Scientist: The binder covers an acidic patch of strands, loops and a little helix on a PRC-barrel domain containing protein.

The target sequence is: MSAHFTDDDEGKRVVNANGDEIGIVQSVSGGTAHIDPDPGMTDTIKSKLGWGDRDEDTYPLDDDHVESISDDEVRLQRL

The starting antibody Fv is: VH: QVQLVQSGAEVKKPGASVKVSCKASGYTFTDGKDHWVRQAPGQGLEWMGRINPESGHTKYAPRLQDRVTMTRDTSTSTVYMELSSLRSEDTAVYYCARTPTTSFMSYWGQGTTVTVSS VL: DVVMTQSPLSLPVTLGQPASISCKSSQSRLSSIGVTYLHWFQQRPGQSPRRLIYKISNRDSGVPDRFSGSGSGTDFTLKISRVEAEDVGVYYCMQFFKQLFTFGQGTRLEIK

Folding the sequences together gives this model.
């Protein structure tokens, strides 16, 4: 299911399927959310999101991972 | 090099409107967000709002949202801020500032002085 | 409404001595990630503001390493290890919360 991000999603926390915080939406460009990851994010979660060995400040969130977008959070599907 | 060049100083009467422009160069115009920040004489900085130059989508400071409008013209790489129903307390220097996709307000225009007086 | 409170508001400093500026956020419900969106700006006399520090502690390009930022929770600090004449100006913290940006009231640094 495709996610559609707008500028109104900037600043929302990003949570996994269990509600654990994994990052925050830093910016939205071209409908794509760029995530500032939680410093404590595990390498396993990074790998499942396609962020593994990247040396970047933020990471694009693939729409395939998004379960829902609410007023306060972006919730990911079970990884 | 990134440059943000603003329109010249304005003198306005109370109740009028002012429209300030900010022309971007040296950077992809649609990449990032443009902010407006003002500073009354002897005072600190006040964030007014921002616009996404790609989509035209805006977010305004709640205190100003009834009077401020931000627009852009992608063909000239220019963003605009219009403030209506001017009051003497709107006398300020108005700055545009640009946030690239990965950072916040890293580039600033030179400022535009708007004076509201009878 | 987030309020960013800076102290001191006026900071006279002897050349070559250290300076420290405090910034406190009224927002108590920031997540651990949300608090990292605290930035510092410098405005030299007669000039536009410029970003010094982003996300608490990252120096912007061209900012001398005598500038450093730190903090967590609601309390943040900008430090200048040895003040130089070119450091005269007003320093602002700014926080991003719920799509809104809020500046502190500013700290005026002067050479005494």
């Amino acid at each position: 299911m495709s996610a559609h991000f707008t500028d109104d999603d900037e600043g929302k926390r990003v949570v996994n399927a269990n509600g654990d915080e994994i990052g925050i939406v830093q910016s939205v460009s071209g409908g794509t959310a760029h995530i500032d990851p939680d410093p404590g994010m595990t390498d396993t979660i990074k790998s499942k999101l396609g962020w593994g060995d990247r040396d970047e400040d933020t990471y694009p969130l693939d729409d395939d991972h998004v379960e829902s977008i609410s007023d306060d959070e972006v919730r990911l599907q079970r990884l | 090099q990134v440059q943000l060049v603003q329109s010249g100083a304005e003198v306005k009467k109370p109740g009028a409107s002012v429209k300030v422009s900010c022309k971007a160069s040296g950077y992809t115009f649609t990449d990032g967000k443009d902010h407006w920040v003002r500073q009354a004489p002897g005072q600190g900085l006040e964030w007014m709002g921002r616009i996404n130059p790609e989509s035209g989508h805006t977010k305004y400071a709640p205190r100003l949202q009834d009077r401020v409008t931000m627009t852009r013209d992608t063909s000239t790489s220019t963003v605009y801020m219009e403030l209506s129903s001017l009051r003497s307390e709107d006398t300020a220097v108005y700055y545009c500032a640009r946030t690239p996709t990965t950072s916040f307000m890293s580039y600033w225009g030179q400022g535009t002085t708007v004076t509201v007086s009878s | 409404d987030v309020v960013m409170t800076q102290s001191p508001l006026s900071l006279p400093v002897t050349l070559g001595q250290p300076a420290s500026i405090s910034c406190k956020s009224s927002q108590s419900r920031l997540s651990s990630i949300g608090v990292t969106y605290l930035h510092w700006f410098q405005q030299r006399p007669g000039q536009s503001p410029r970003r010094l520090i982003y996300k608490i502690s990252n120096r912007d390009s061209g900012v001398p390493d005598r500038f450093s930022g730190s903090g967590s929770g609601t309390d943040f600090t900008l430090k200048i290890s040895r003040v130089e004449a070119e450091d005269v100006g007003v320093y602002y913290c700014m926080q991003f919360f719920k799509q809104l940006f809020t500046f502190g009231q500013g700290t005026r640094l002067e050479i005494k």

Colleague: Every structure and outcome here is computed, with nothing measured at the bench. Numbering runs sequentially along each chain. Residues marked heavy or light are the binder's, and all others are the target's. Each trial is compared with the baseline, the best design so far.

Scientist: With tyrosine in place of heavy Lys33, does binding go up, go down or stay flat?

Colleague: Down, in the prediction. This CDR-H1 lysine forms salt bridges with Asp7 and Glu10 and hydrogen-bonds to the Val28 backbone. The variant has no reliable pose, but losing the positive charge is a plausible cause.

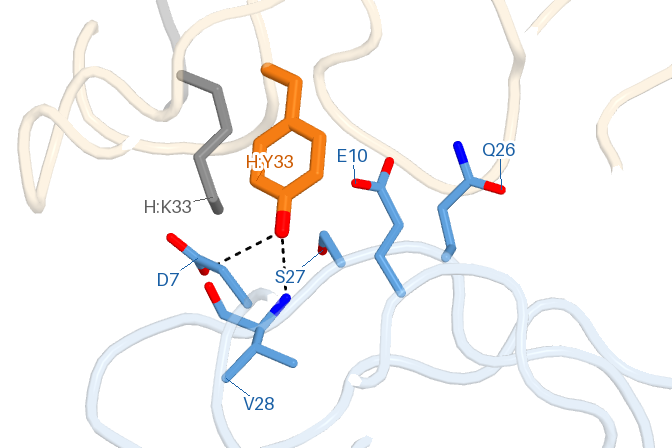
Tyrosine (orange) in place of heavy Lys33 (gray), with target residues including Asp7, Glu10 and Val28 in blue. Dashes in these pictures mark polar contacts in a single prediction; the discussion ignores those that don't recur across predictions.

Scientist: And that tyrosine together with serine in place of heavy His57: better, worse or a tie?

Colleague: Predicted worse, again without a dependable pose. The CDR-H2 histidine only grazes Asp7 and Asp8. Since tyrosine alone already hurts, the serine cannot be judged here.

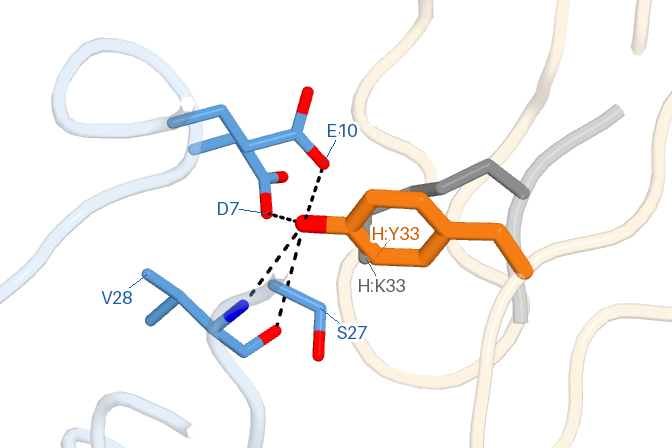
Tyrosine in place of heavy Lys33, with Asp7, Glu10, Ser27 and Val28.

Scientist: Do methionine in place of light Tyr37 and leucine in place of light Phe96 leave binding intact?

Colleague: They change predicted binding for the worse. The CDR-L1 tyrosine lies against Ile24, Gln26 and Asp36, hydrogen-bonding to the last, while the CDR-L3 phenylalanine covers Glu10 and Gly11. Losing either ring could matter, and the new pose is uncertain.

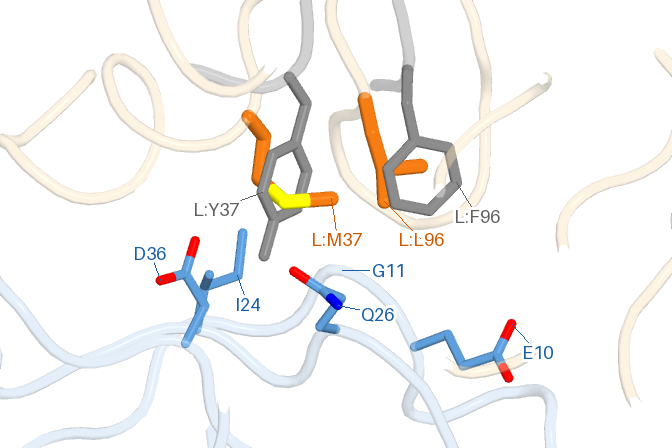
Methionine and leucine in place of light Tyr37 and light Phe96, with Glu10, Ile24 and Asp36.

Scientist: What would you expect from histidine in place of heavy Thr101?

Colleague: Expect roughly unchanged binding. This CDR-H3 position gives up a backbone hydrogen bond to Ser27 and packing on His34, and merely brushes Gln26 and Ser27. A new salt bridge from light Lys98 to Asp72 may compensate. The start remains the baseline.

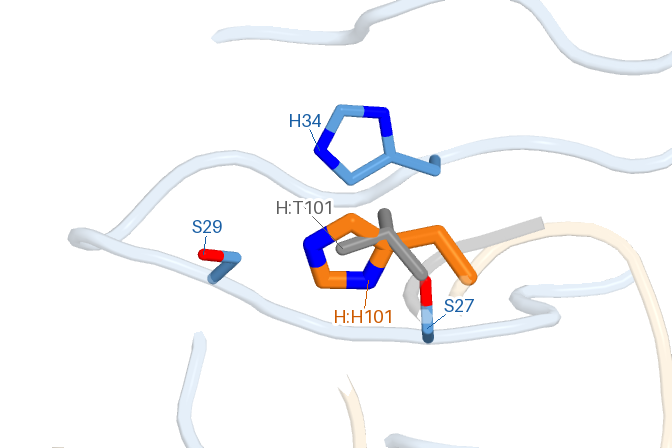
Histidine in place of heavy Thr101, with Ser27, Ser29 and His34.

Scientist: Up, down or flat for serine in place of heavy His57 plus tryptophan in place of light Phe96?

Colleague: Sharply up, as modelled, and both enter the baseline. Serine hydrogen-bonds to Asp7, which histidine hardly touches. The larger tryptophan ring keeps Glu10 and Gly11 and also reaches Gln26. Either mutation, or both, may account for the gain.

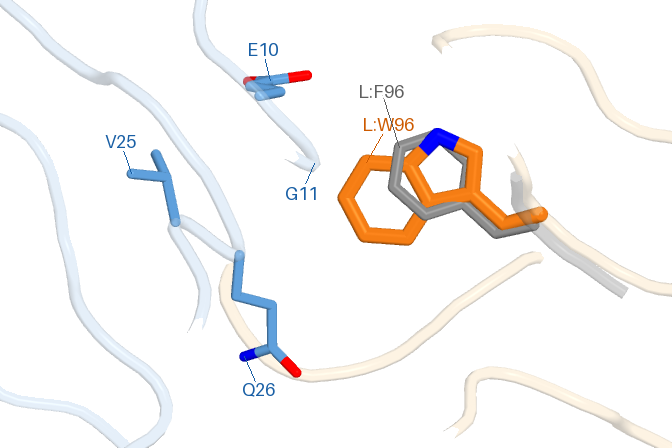
Tryptophan in place of light Phe96, with Glu10, Gly11 and Gln26.

Scientist: How would you tag serine in place of light Lys55?

Colleague: Predicted far worse. This CDR-L2 lysine forms a salt bridge with Asp36, which a short, neutral serine cannot replace. That is the likely cost, though no trustworthy pose emerges.

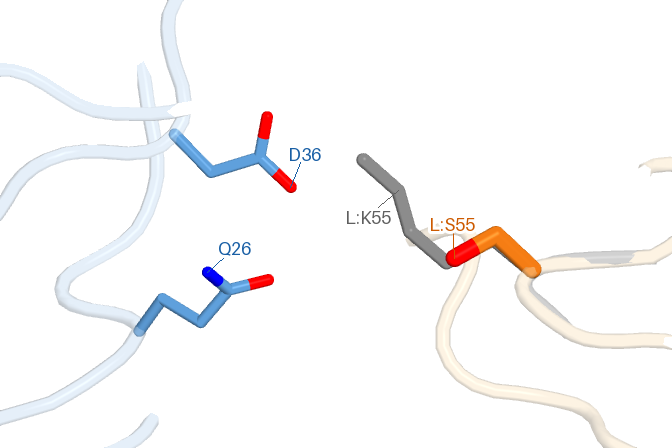
Serine in place of light Lys55, overlaid on the baseline pose, with Gln26 and Asp36.

Scientist: Does leucine in place of heavy Ser55 change binding?

Colleague: For the worse, in the prediction. The CDR-H2 serine skims Asp7, whereas leucine rests on Thr6 and the pose shifts. Heavy Arg50 and heavy Asn52 gain bonds to Asp8, but Asp7 loses its salt bridge to heavy Lys33 and its contact with heavy Asn52, apparently a poor exchange.

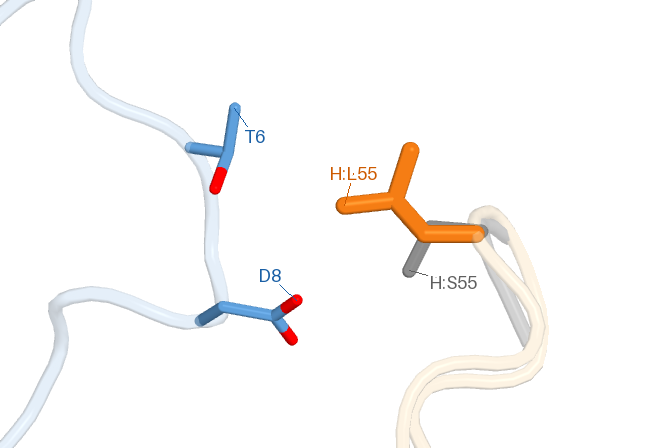
Leucine in place of heavy Ser55, with Thr6 and Asp8 and the old binder overlaid on the new pose.

Scientist: What should I expect from leucine in place of heavy Thr101?

Colleague: Expect about the same binding. Threonine now only grazes Gln26 and Ser27, and leucine just Ser27, so the extra hydrophobic bulk seems to find little use.

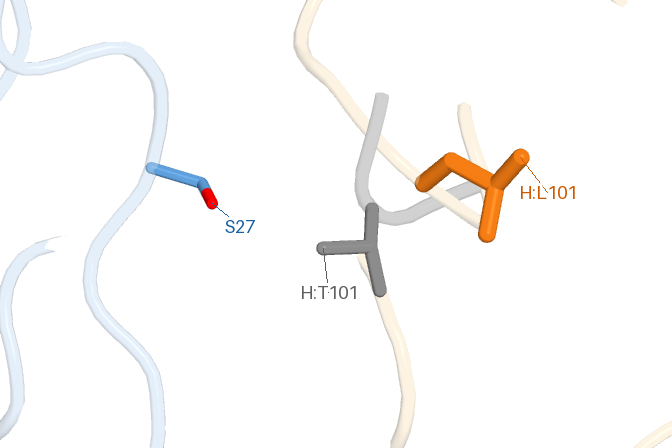
Leucine in place of heavy Thr101, with Ser27.

Scientist: Which way does binding go with tyrosine in place of heavy Asn52?

Colleague: Far down, as computed. The CDR-H2 asparagine sits against Asp7 and hydrogen-bonds to it. Tyrosine touches Asp7 and Ser27 but bonds to Glu10 and the Val28 backbone, and heavy Lys33 loses its Asp7 salt bridge. The new contacts seemingly cannot repay that disruption.

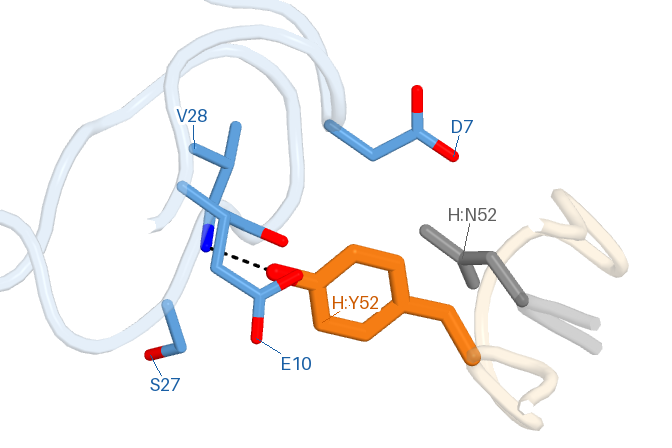
Tyrosine in place of heavy Asn52, with Asp7, Glu10, Ser27 and Val28.

Scientist: Better, worse or a tie for lysine in place of heavy Ser57 with glutamine in place of heavy Thr102?

Colleague: Predicted worse. In CDR-H3, glutamine turns faint contacts into packing on Gln26 and a hydrogen bond to Thr58. But lysine only brushes Thr6 and Asp7, and Asp7 loses both the serine's hydrogen bond and the heavy Lys33 salt bridge. Those losses may dominate, though neither mutation is isolated.

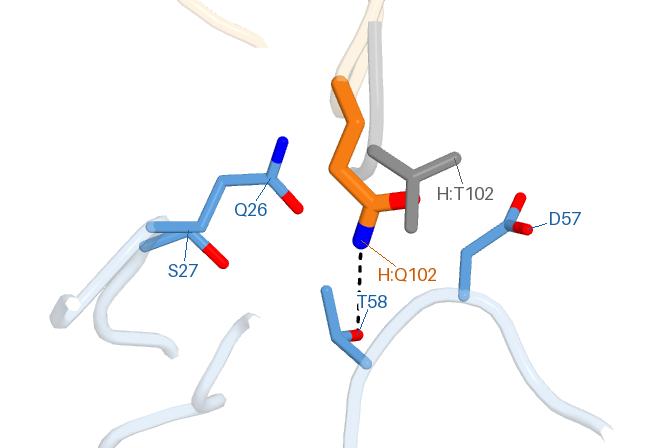
Glutamine in place of heavy Thr102, with Gln26 and Thr58.

Scientist: Does glutamate in place of light Gly34 leave binding as it is?

Colleague: It changes predicted binding for the better and joins the baseline. The CDR-L1 glycine has no steady partner, while glutamate lies against Arg13, a positive residue on this acidic surface, which probably suits it. Elsewhere, light Ile33 gains contact with Asp36, light Tyr37 bonds to Gln26, and light Lys98 pairs with Asp72.

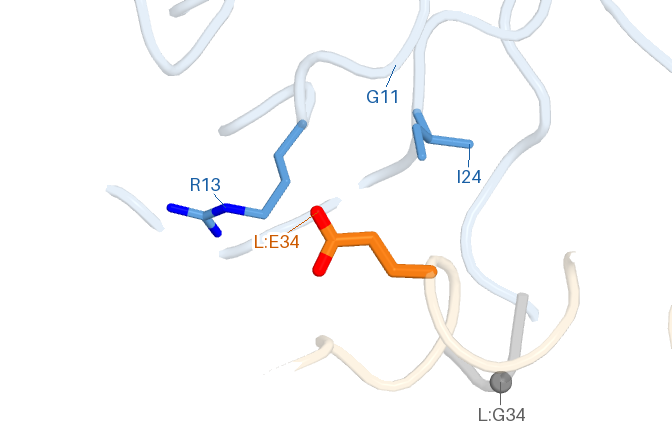
Glutamate in place of light Gly34, with Arg13 and the old binder overlaid on the new pose.

Scientist: What do you expect of glutamate in place of light Ile33?

Colleague: Expect weaker binding. Isoleucine covers Glu21, Gly23, Ile24 and Asp36. Glutamate instead puts a negative charge near Asp38, which likely repels it, and neighbouring light Glu34 leaves Arg13.

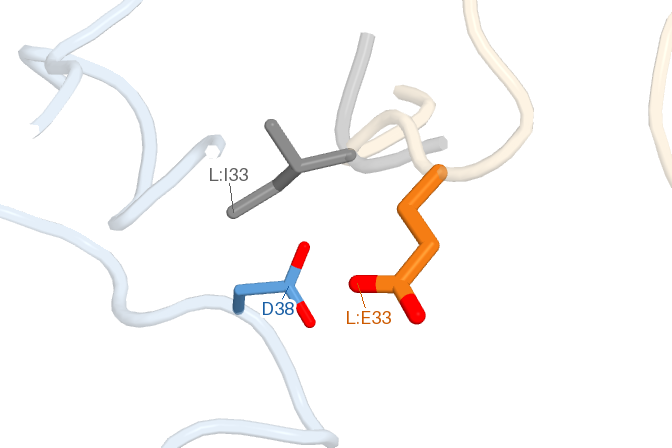
Glutamate in place of light Ile33, with Asp38 and the old binder overlaid on the new pose.

Scientist: Up, down or flat with asparagine in place of heavy Thr102?

Colleague: Flat, as modelled, so threonine stays. It skims Gln26 and Thr58, and asparagine's hydrogen bond to Thr58 brings no evident benefit.

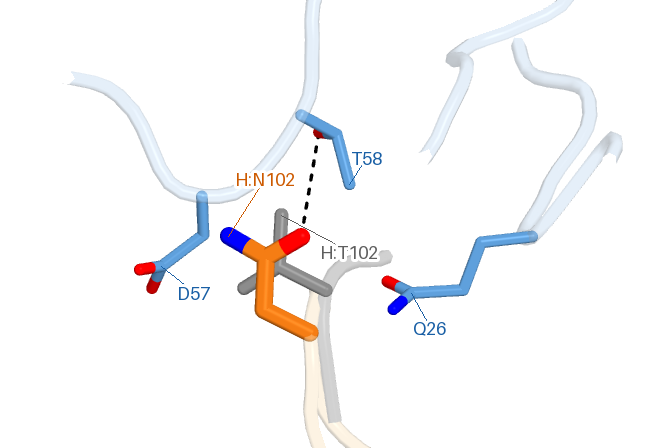
Asparagine in place of heavy Thr102, with Gln26, Asp57 and Thr58.

Scientist: How does aspartate in place of light Glu34 rate?

Colleague: Predicted worse. Aspartate loses the packing on Arg13 and only grazes Gly11 and Ile24, while light Ile33 comes off Asp36. With the same charge on a chain one carbon shorter, reach is the likely difference.

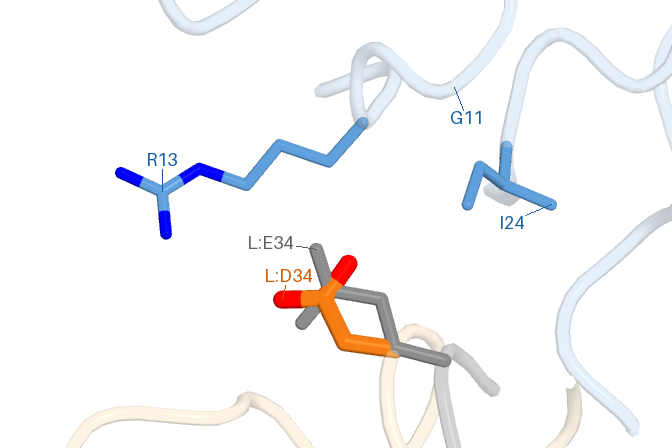
Aspartate in place of light Glu34, with Gly11, Arg13 and Ile24.

Scientist: Should leucine in place of light Ile33 preserve binding or change it?

Colleague: Change it for the better, by the prediction, and it enters the baseline. Leucine keeps Glu21, Gly23 and Ile24 and trades Asp36 for Asp38. Branching farther from the backbone may fit this surface better.

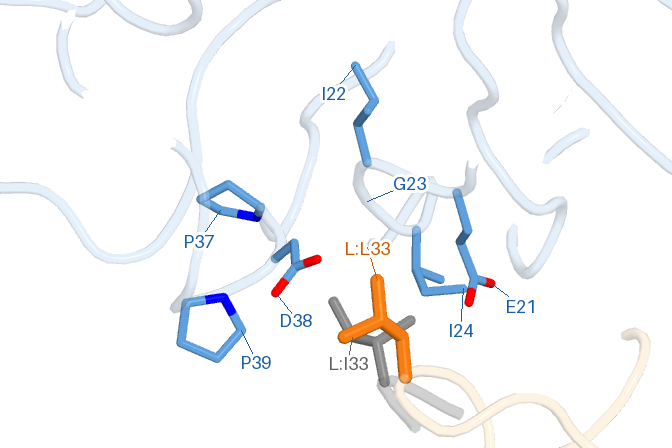
Leucine in place of light Ile33, with Glu21, Gly23, Ile24 and Asp38.

Scientist: What would arginines in place of both heavy Thr102 and light Ser31 do?

Colleague: Expect little change in binding, so neither is kept. The heavy arginine reaches Asp57, where threonine only brushes Gln26. The light arginine drops serine's hydrogen bond to Glu21 and finds no stable partner, and light Tyr37 loses its Gln26 bond. Light Ser32 and the light Leu33 backbone bond to Glu21 instead, perhaps balancing the losses.

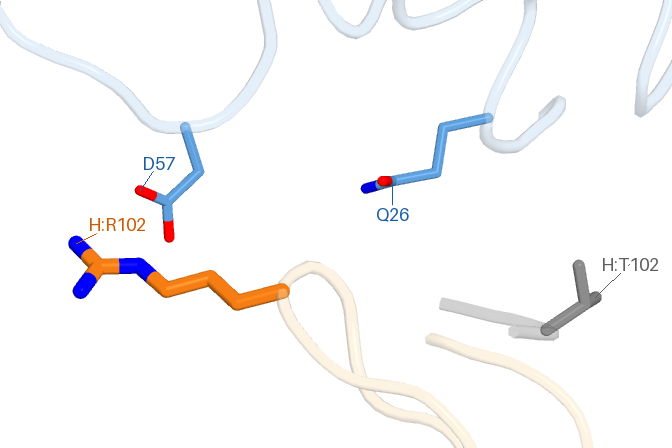
Arginine in place of heavy Thr102, with Gln26 and Asp57 and the old binder overlaid on the new pose.

Scientist: Up, down or flat for leucine in place of light Tyr37?

Colleague: Down, as computed. Tyrosine rests on Ile24, Gln26 and Asp36 and hydrogen-bonds to the latter two. Leucine, lacking both ring and hydroxyl, scarcely reaches Ile24, and gains elsewhere apparently fall short.

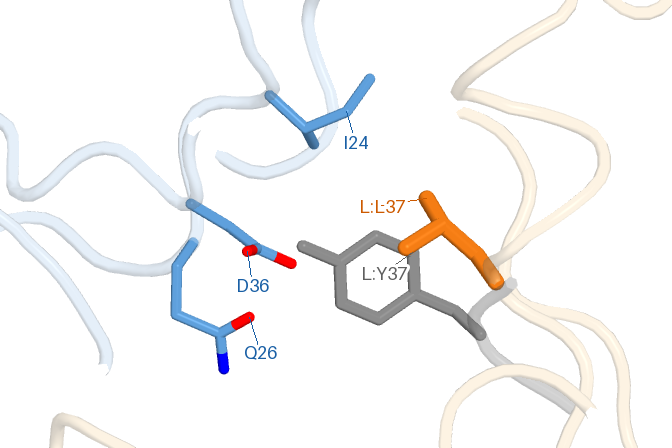
Leucine in place of light Tyr37, with Ile24, Gln26 and Asp36.

Scientist: Better, worse or a tie for leucine in place of heavy Glu54 with arginine in place of light Leu33?

Colleague: Predicted far worse. The CDR-H2 glutamate's faint contact with Ser29 and Gly30 disappears. Arginine lies against Ile24, Asp38 and Pro39 and forms a salt bridge with Asp36, but abandons Glu21 and Gly23. Either mutation could be responsible.

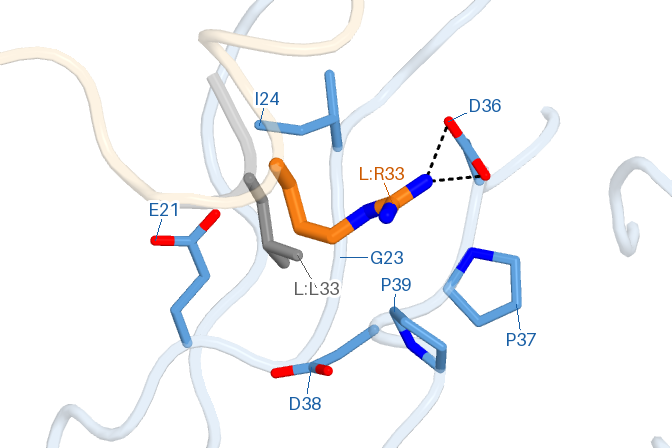
Arginine in place of light Leu33, with Ile24, Asp36, Asp38 and Pro39.

Scientist: Which design ranks best overall?

Colleague: The one carrying heavy Ser57, light Leu33, light Glu34 and light Trp96. Its predicted binding is far better than the start's, with moderate confidence in the modelled interface.

Its sequence is: VH: QVQLVQSGAEVKKPGASVKVSCKASGYTFTDGKDHWVRQAPGQGLEWMGRINPESGSTKYAPRLQDRVTMTRDTSTSTVYMELSSLRSEDTAVYYCARTPTTSFMSYWGQGTTVTVSS VL: DVVMTQSPLSLPVTLGQPASISCKSSQSRLSSLEVTYLHWFQQRPGQSPRRLIYKISNRDSGVPDRFSGSGSGTDFTLKISRVEAEDVGVYYCMQWFKQLFTFGQGTRLEIK

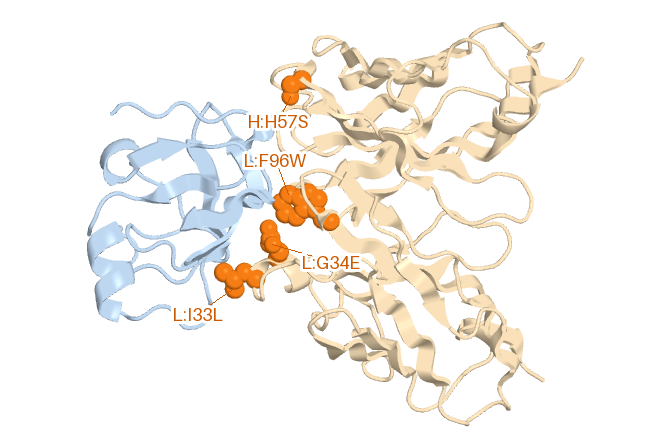
The final complex, with the target pale blue, the binder pale orange and side chains that differ from the start as orange spheres.

Scientist: So what does this target want from a binder?

Colleague: The predictions favor well-placed partners for its acids: heavy Lys33 for Asp7 and Glu10, light Lys55 for Asp36, and small polar side chains, heavy Asn52 and heavy Ser57, around Asp7. They favor aromatic rings beside Gln26, from light Tyr37 and light Trp96, although the tryptophan shares its credit with heavy Ser57. In CDR-L1, they prefer leucine against Ile24 and a glutamate long enough to reach Arg13.

Heavy Thr101 and heavy Thr102 appear to offer little to gain. The things to avoid are removing those lysines, crowding Asp7 with bulky CDR-H2 side chains, and putting an acid beside Asp38.